# Designing a minibinder against a DUF5615 domain-containing protein

The surface covered by the binder has two parts: a helix bearing acidic and hydrophobic side chains, and a strand with its flanking loop residues at the C-terminus. It belongs to our target, a DUF5615 domain-containing protein from a Flavobacteriales bacterium. The 92-residue binder lays its first helix against the target helix and pairs its first strand with the target strand.

Target sequence: MKFLIDENLSDKLAAHLDADHPGTQHVKHLRLAAQPDAQLWELARQDGFVILTQDDDFVELSALHGAPPKVVHLAMGNHTTPEWLGIIRANAPAIASFAADPDARLLVLR

Starting binder: DERRERAKLLRFIVKFAEEAAKKKVKSPNPNFNKFLKKLAESPPNEPLVVKPSKSPSDDDRVIFEVRGERFRFSFEDLKELKEEYERARRAQ

Predicted complex (target, then binder):
């Protein structure tokens, strides 16, 4: 699986995650920064991304539209890029199981 | 429309459940209390997974899954939980 990382997270995080998840992209590298959430949603659906975001507007979009795309929601406080990378890697088995589950639509890291 | 209202309701409950579990809040809904207890007991904050219900008679339910345990709620259940939370907050 590959992530689409929204603008509130560092593109450095995307670069590190690309090593673990080839094809991972930051919205700024796709010229989607400052675009409506609906455009991110549709690209993620079409191109097979899992959305990685701190923005709970994507929880609402997940509930409204269902998967695809699946959403990984970071429901924690602010973290540095190394801290986020550590959190995501610590949850890698759960995220992999989530991505493979045809029924799952939203994963909340808390 | 109804779908948008359900989506907003789900967004609210996901946020509320995290706060309520941290503060060990009790709900009059026994199923929700079991869910909150599971969230609070899941070290170190195991992920919450949200799935649609697969019941053929009820596509208006949602499943919250934590550490392999599933908790099913109707959107009517979730609406009542939101109203209870808002009423309790106003009484403070």
């Amino acid at each position: 699986m590959k992530f689409l990382i929204d603008e509130n997270l560092s593109d450095k995080l995307a670069a590190h995650l690309d090593a673990d998840h080839p094809g991972t992209q930051h919205v700024k590298h796709l010229r989607l920064a400052a675009q409506p959430d609906a455009q991110l949603w549709e690209l993620a659906r079409q191109d097979g991304f899992v959305i990685l975001t701190q923005d709970d507007d994507f929880v609402e979009l997940s509930a409204l539209h269902g998967a695809p795309p699946k959403v990984v929601h970071l429901a924690m406080g602010n973290h540095t890029t190394p801290e986020w990378l550590g959190i995501i890697r610590a949850n890698a088995p759960a995220i992999a199981s989530f991505a493979a589950d045809p029924d799952a639509r939203l994963l909340v890291l808390r | 429309d109804e779908r948008r209202e359900r989506a907003k309701l789900l967004r609210f409950i996901v946020k509320f459940a995290e706060e309520a579990a941290k503060k060990k809040v009790k709900s009059p809904n026994p199923n929700f209390n079991k869910f909150l207890k599971k969230l609070a007991e899941s070290p170190p904050n195991e992920p919450l997974v949200v799935k649609p219900s697969k019941s053929p008679s009820d596509d208006d339910r949602v499943i919250f899954e934590v550490r392999g345990e599933r908790f099913r709620f109707s959107f009517e259940d979730l609406k009542e939980l939101k109203e209870e939370y808002e009423r309790a907050r106003r009484a403070q």

All structures and binding changes here are computed predictions, not laboratory observations. Each round makes substitutions in the parent sequence, the best binder so far, and only a predicted improvement is carried forward.

## Round 1: E to N at position 18, K to Q at position 51

Predicted affinity decreases. Binder N18 still rests against target R110 but loses the salt bridge, while Q51 gives up the bridge to target D101 and most contact with D103 and A104. Either lost charge could be responsible.

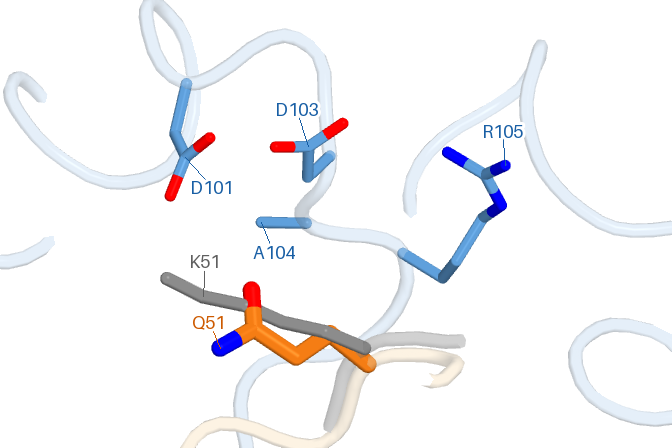
K to Q at position 51 near target D101, D103, A104 and R105, with the old side chain gray, the new one orange and target residues blue. Here and below, any dashes link polar atoms that lie close in one sampled model; only those that persist from model to model count as bonds in the text.

## Round 2: R to L at position 4, K to R at position 15, N to G at position 45

Predicted affinity is essentially unchanged. Position 4 stays peripheral, and binder R15 preserves the salt bridge to target D56. Binder G45 gains a backbone hydrogen bond to target R110 as binder E46 loses one, so gains and losses may cancel.

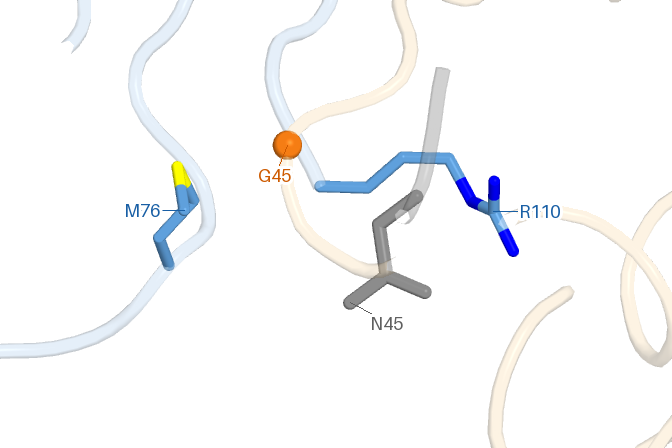
N to G at position 45 near target M76 and R110, with the old binder overlaid on the new pose.

## Round 3: L to A at position 39, N to G at position 45

This pair is predicted to weaken binding. Binder A39 keeps its backbone hydrogen bond to target R110 but loses leucine's packing there. Binder G45 hydrogen-bonds to target N91 and R110. Since glycine is tolerated in round 2, the shortened side chain at 39 is the likelier cause.

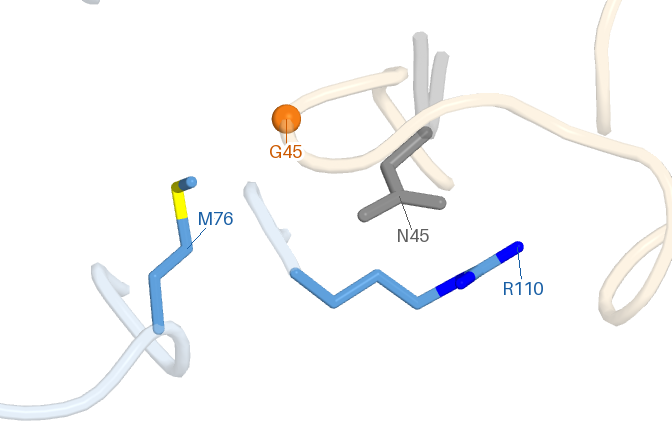
N to G at position 45 beside target M76 and R110, with the old binder superimposed on the new pose.

## Round 4: A to Q at position 7, V to L at position 50

The variant is expected to be a much weaker binder, and it cannot be placed reliably on the target. In the parent sequence, A7 nestles against target E60, A63 and L64, and V50 against target L106. Larger side chains may crowd either site.

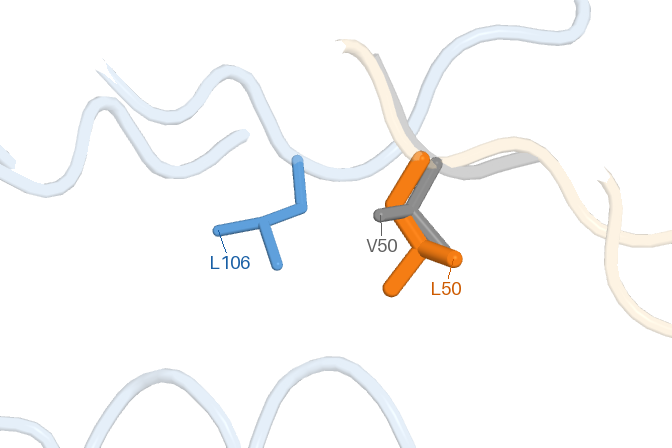
V to L at position 50 beside target L106.

## Round 5: K to E at position 15, E to K at position 46

These charge reversals are predicted to destabilize the complex. Position 15 exchanges a salt bridge with target D56 for a presumably repulsive pairing of two acids. Position 46 also loses its backbone hydrogen bond to target R110, so both may contribute.

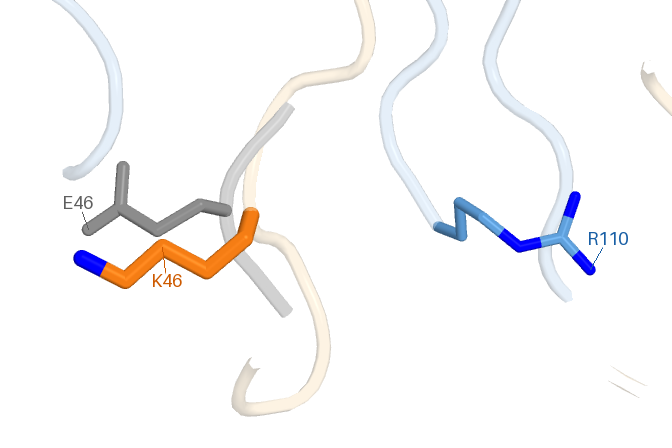
E to K at position 46 beside target R110.

## Round 6: K to R at position 8, R to M at position 11, V to A at position 50

Predicted affinity decreases sharply. Binder R11 forms salt bridges with target D56, D57 and E60; methionine lies against this acidic patch without offsetting its charge. Binder A50 keeps the strand hydrogen bonds and position 8 has little contact to lose, making the missing R11 the leading suspect.

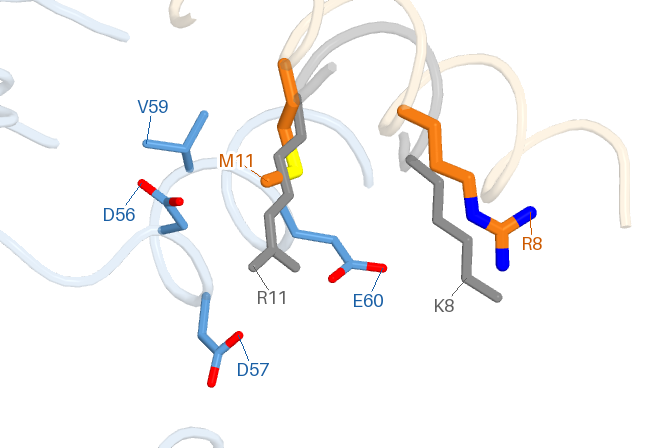
R to M at position 11 and K to R at position 8, with target D56, D57, V59 and E60.

## Round 7: R to Y at position 4, A to T at position 7, L to D at position 48

These substitutions are expected to reduce affinity greatly, and no dependable bound arrangement emerges. Binder L48 normally lies against target V108, sharing backbone hydrogen bonding with it. Aspartate would suit that hydrophobic neighbor poorly, though branched threonine might also crowd position 7.

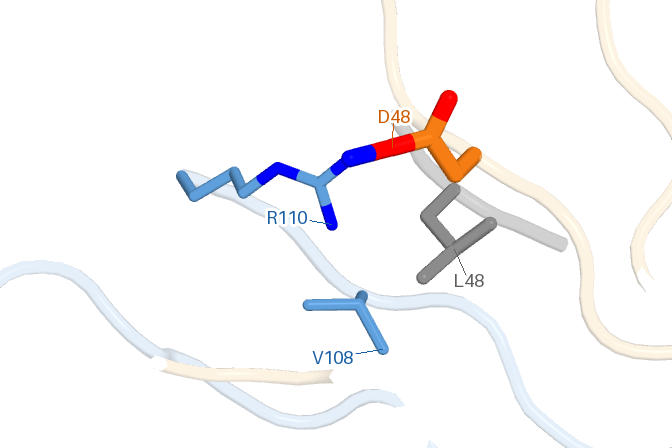
L to D at position 48 near target V108 and R110.

## Round 8: R to W at position 3, R to K at position 11, E to N at position 46

Binding is predicted to weaken markedly. Binder W3 loses the hydrogen bond to the backbone of target L64, and N46 the one to target R110. Binder K11 retains the salt bridges but packs only against target D56. A positive charge at 11 is thus insufficient to protect this combination.

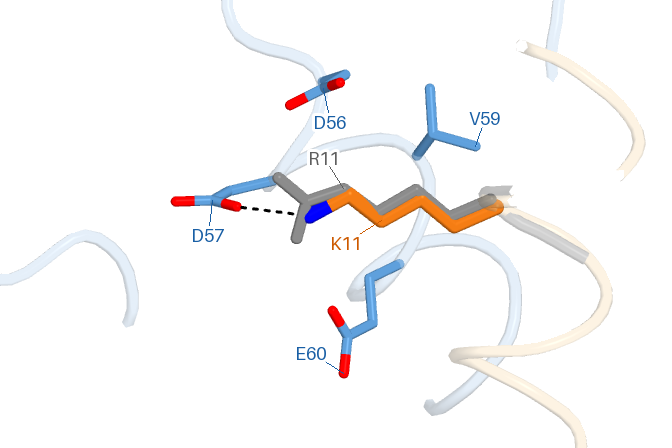
R to K at position 11 with target D56, D57, V59 and E60.

## Round 9: N to Q at position 45, L to S at position 48, V to W at position 49

The trio is predicted to destabilize the complex severely, leaving its geometry uncertain. In the parent sequence, L48 and V49 meet target V108 and L107, respectively. Serine may supply too little hydrophobic surface, or tryptophan too much bulk, for the strands to pair.

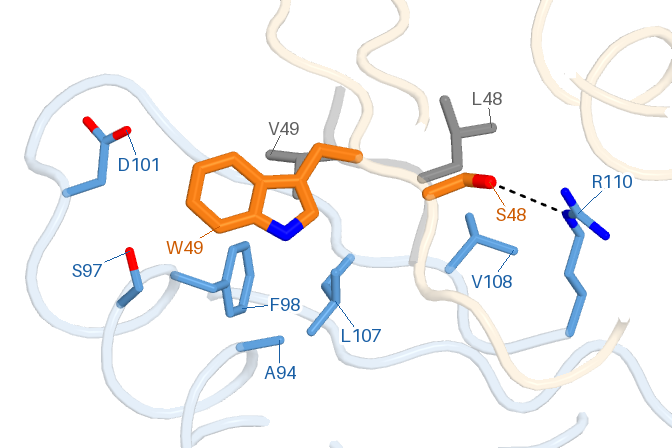
V to W at position 49 and L to S at position 48, with target residues including F98, L107 and V108.

## Round 10: E to A at position 18, R to A at position 67

Predicted affinity holds steady. Binder A18 loses contact with target R110, and position 67 makes no lasting target contact either way. The E18 salt bridge appears dispensable, which points toward position 51 as the problem in round 1.

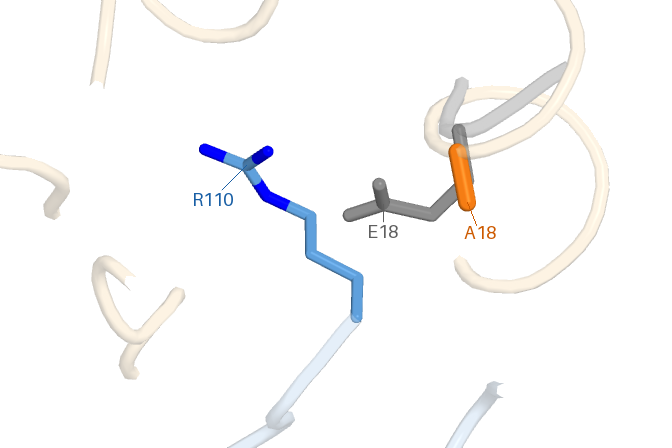
E to A at position 18 near target R110.

## Round 11: V to A at position 14, L to Y at position 39

A weaker binder is expected. Binder A14 scarcely reaches target V59, which valine packs against. Binder Y39 keeps leucine's contacts with target R110, although binder E18 and E46 lose their bonds to it. Poorer packing at 14 and disturbance around the tyrosine are both plausible causes.

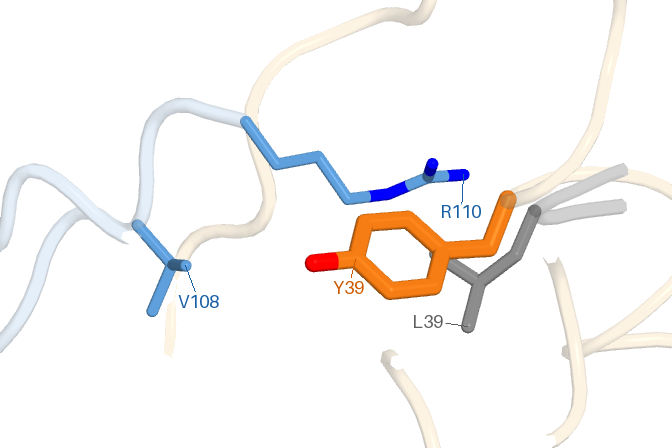
L to Y at position 39 beside target V108 and R110.

## Round 12: A to L at position 17, P to S at position 52

Predicted affinity increases, and this variant becomes the parent sequence. Binder P52 rests against target R105, whereas S52 makes a backbone hydrogen bond with target D103. Serine has the amide hydrogen that proline lacks and more backbone freedom, which may extend the strand pairing. Binder L17 makes no sustained target contact but could help internal packing, so the credit cannot be divided.

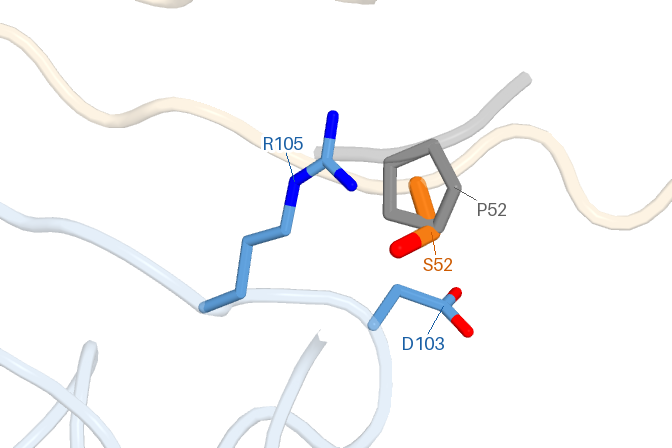
P to S at position 52 with target D103 and R105.

## Round 13: A to F at position 7, R to Q at position 11, V to K at position 49

This combination is expected to reduce affinity substantially. Binder Q11 touches target E60 but loses every salt bridge to the acidic patch. Binder F7 still meets target A63 and L64, and binder K49 gains a bridge to target D101, so position 11 offers the clearest explanation.

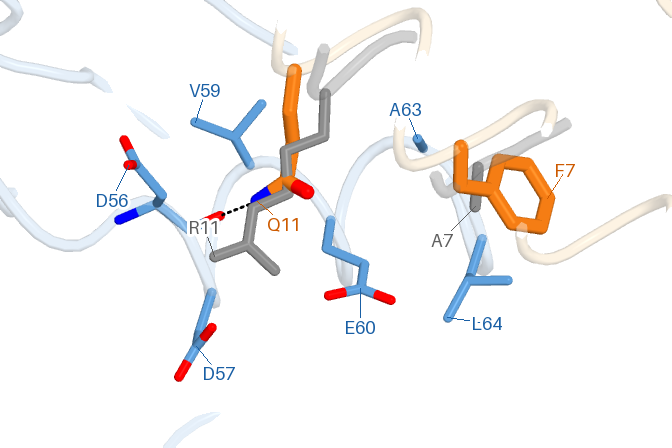
R to Q at position 11 and A to F at position 7, with target residues including D56, D57, E60, A63 and L64.

## Round 14: R to L at position 4, E to A at position 18

No appreciable change in affinity is predicted, and the parent sequence stays. Binder L4 only grazes target E60 and L64. Removing the bridge from binder E18 to target R110 is again tolerated, perhaps helped by a new one from binder K8 to target E60.

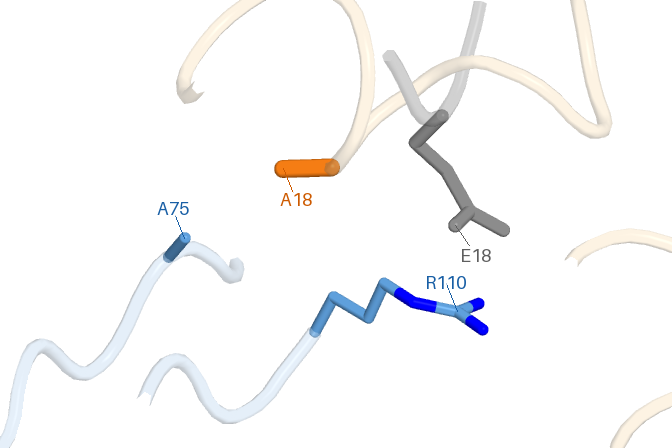
E to A at position 18 near target A75 and R110.

## Round 15: R to K at position 3, P to G at position 43, D to P at position 60

These substitutions are predicted to strengthen binding, and all three enter the parent sequence. Binder K3 keeps the packing against target L64 and restores a hydrogen bond to its backbone, which R3 makes in the starting design. Binder G43 just brushes target R110, and position 60 remains without stable target contact. Altered loop flexibility may matter, but the contacts do not settle the cause.

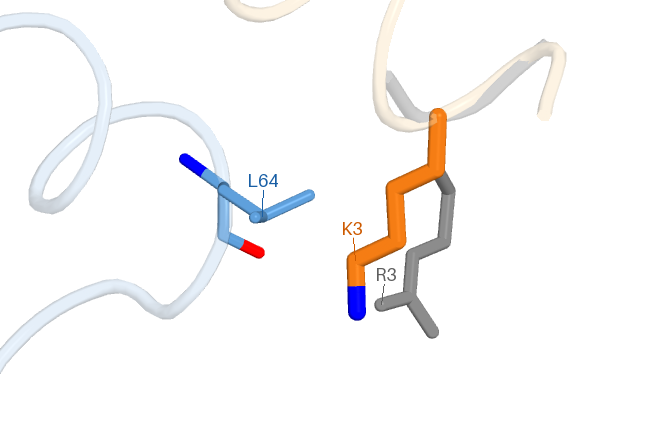
R to K at position 3 beside target L64.

## Round 16: R to N at position 11, V to L at position 49

Predicted affinity decreases steeply. Binder L49 preserves valine's contacts with target F98 and L107. Short, neutral N11 reaches only target E60 and forms no salt bridges, again suggesting that the acidic patch needs a long, positive partner.

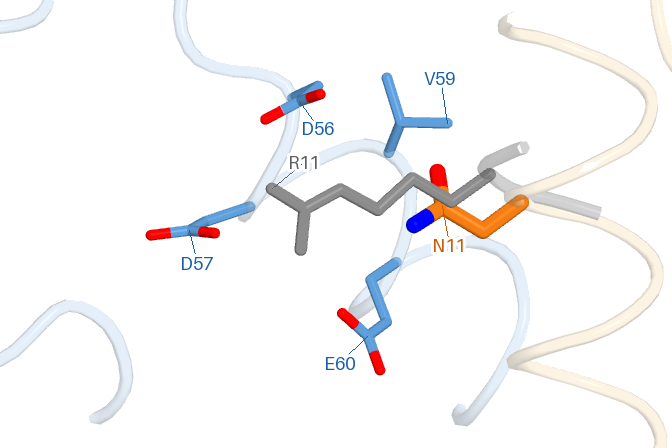
R to N at position 11 with target D56, D57, V59 and E60.

## Round 17: E to A at position 18, A to E at position 21

The variant is expected to bind about as well as the parent sequence, which is retained. Binder A18 gives up the bridge to target R110, and binder E21 finds no lasting partner on the target. Neither site seems to need an acid.

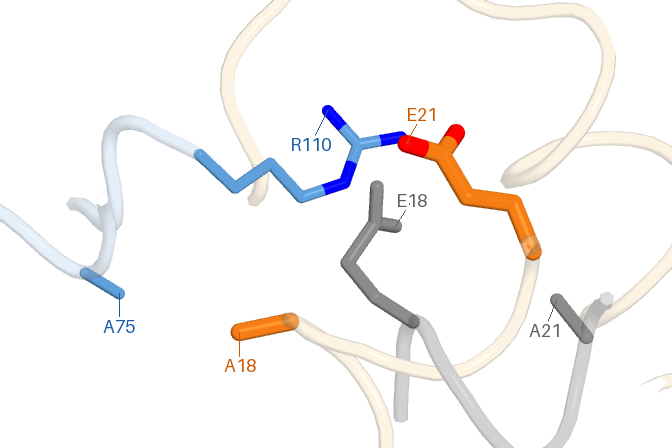
E to A at position 18 and A to E at position 21, with target A75 and R110.

## Round 18: R to Y at position 11, V to L at position 14, L to Q at position 39

This set is predicted to destabilize the complex. Binder Y11 covers target D56, V59 and E60 without salt bridges, and binder L14, despite its size, largely loses target V59. Binder Q39 still touches target R110 but lacks the backbone hydrogen bond. Any of these losses could contribute.

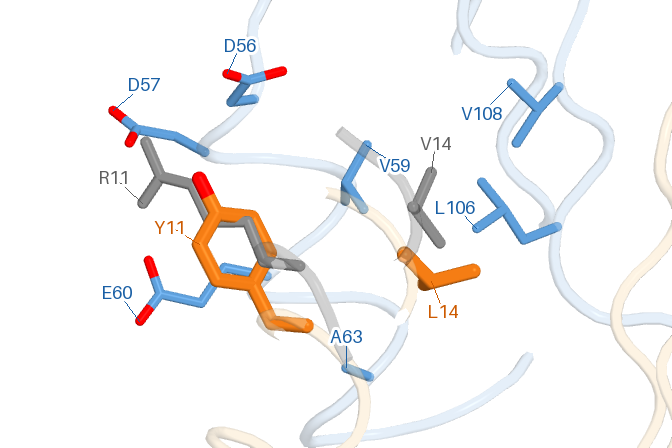
R to Y at position 11 and V to L at position 14, with target residues including D56, V59, E60 and L106.

## The resulting design

The best design overall comes from round 15 and is expected to be a stronger binder than the start. It combines L17 and S52 from round 12 with K3, G43 and P60.

Final binder: DEKRERAKLLRFIVKFLEEAAKKKVKSPNPNFNKFLKKLAESGPNEPLVVKSSKSPSDDPRVIFEVRGERFRFSFEDLKELKEEYERARRAQ

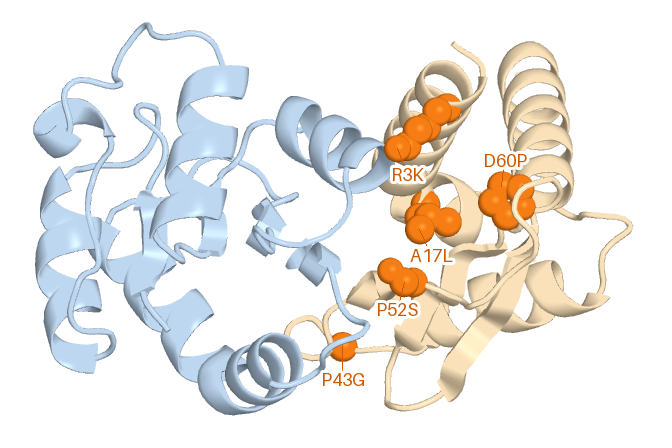
The final complex, with the target pale blue, the binder pale orange and side chains that differ from the start as orange spheres.

## What this target wants from a binder

Along the binder's first helix, the predictions favor arginine at 11, facing target D56, D57 and E60. Every variant replacing it fares worse, even with lysine, although each also carries other substitutions. They likewise favor a positive side chain at 15, small alanine at 7, valine at 14, and lysine or arginine at 3 to reach the backbone of target L64.

Along the target strand, the predictions favor backbone pairing supported by moderately sized hydrophobic side chains: binder L48, V49 and V50. Binder K51 complements target D101, binder S52 adds a backbone bond to target D103, and binder L39 lies against target R110. Position 4 tolerates leucine, and position 18 alanine.

The changes to avoid, as far as these combined substitutions reveal, are an acid at 15, loss of positive charge at 11 or 51, extra bulk at 7, a polar residue at 48, and trimming 14 or 39 to alanine.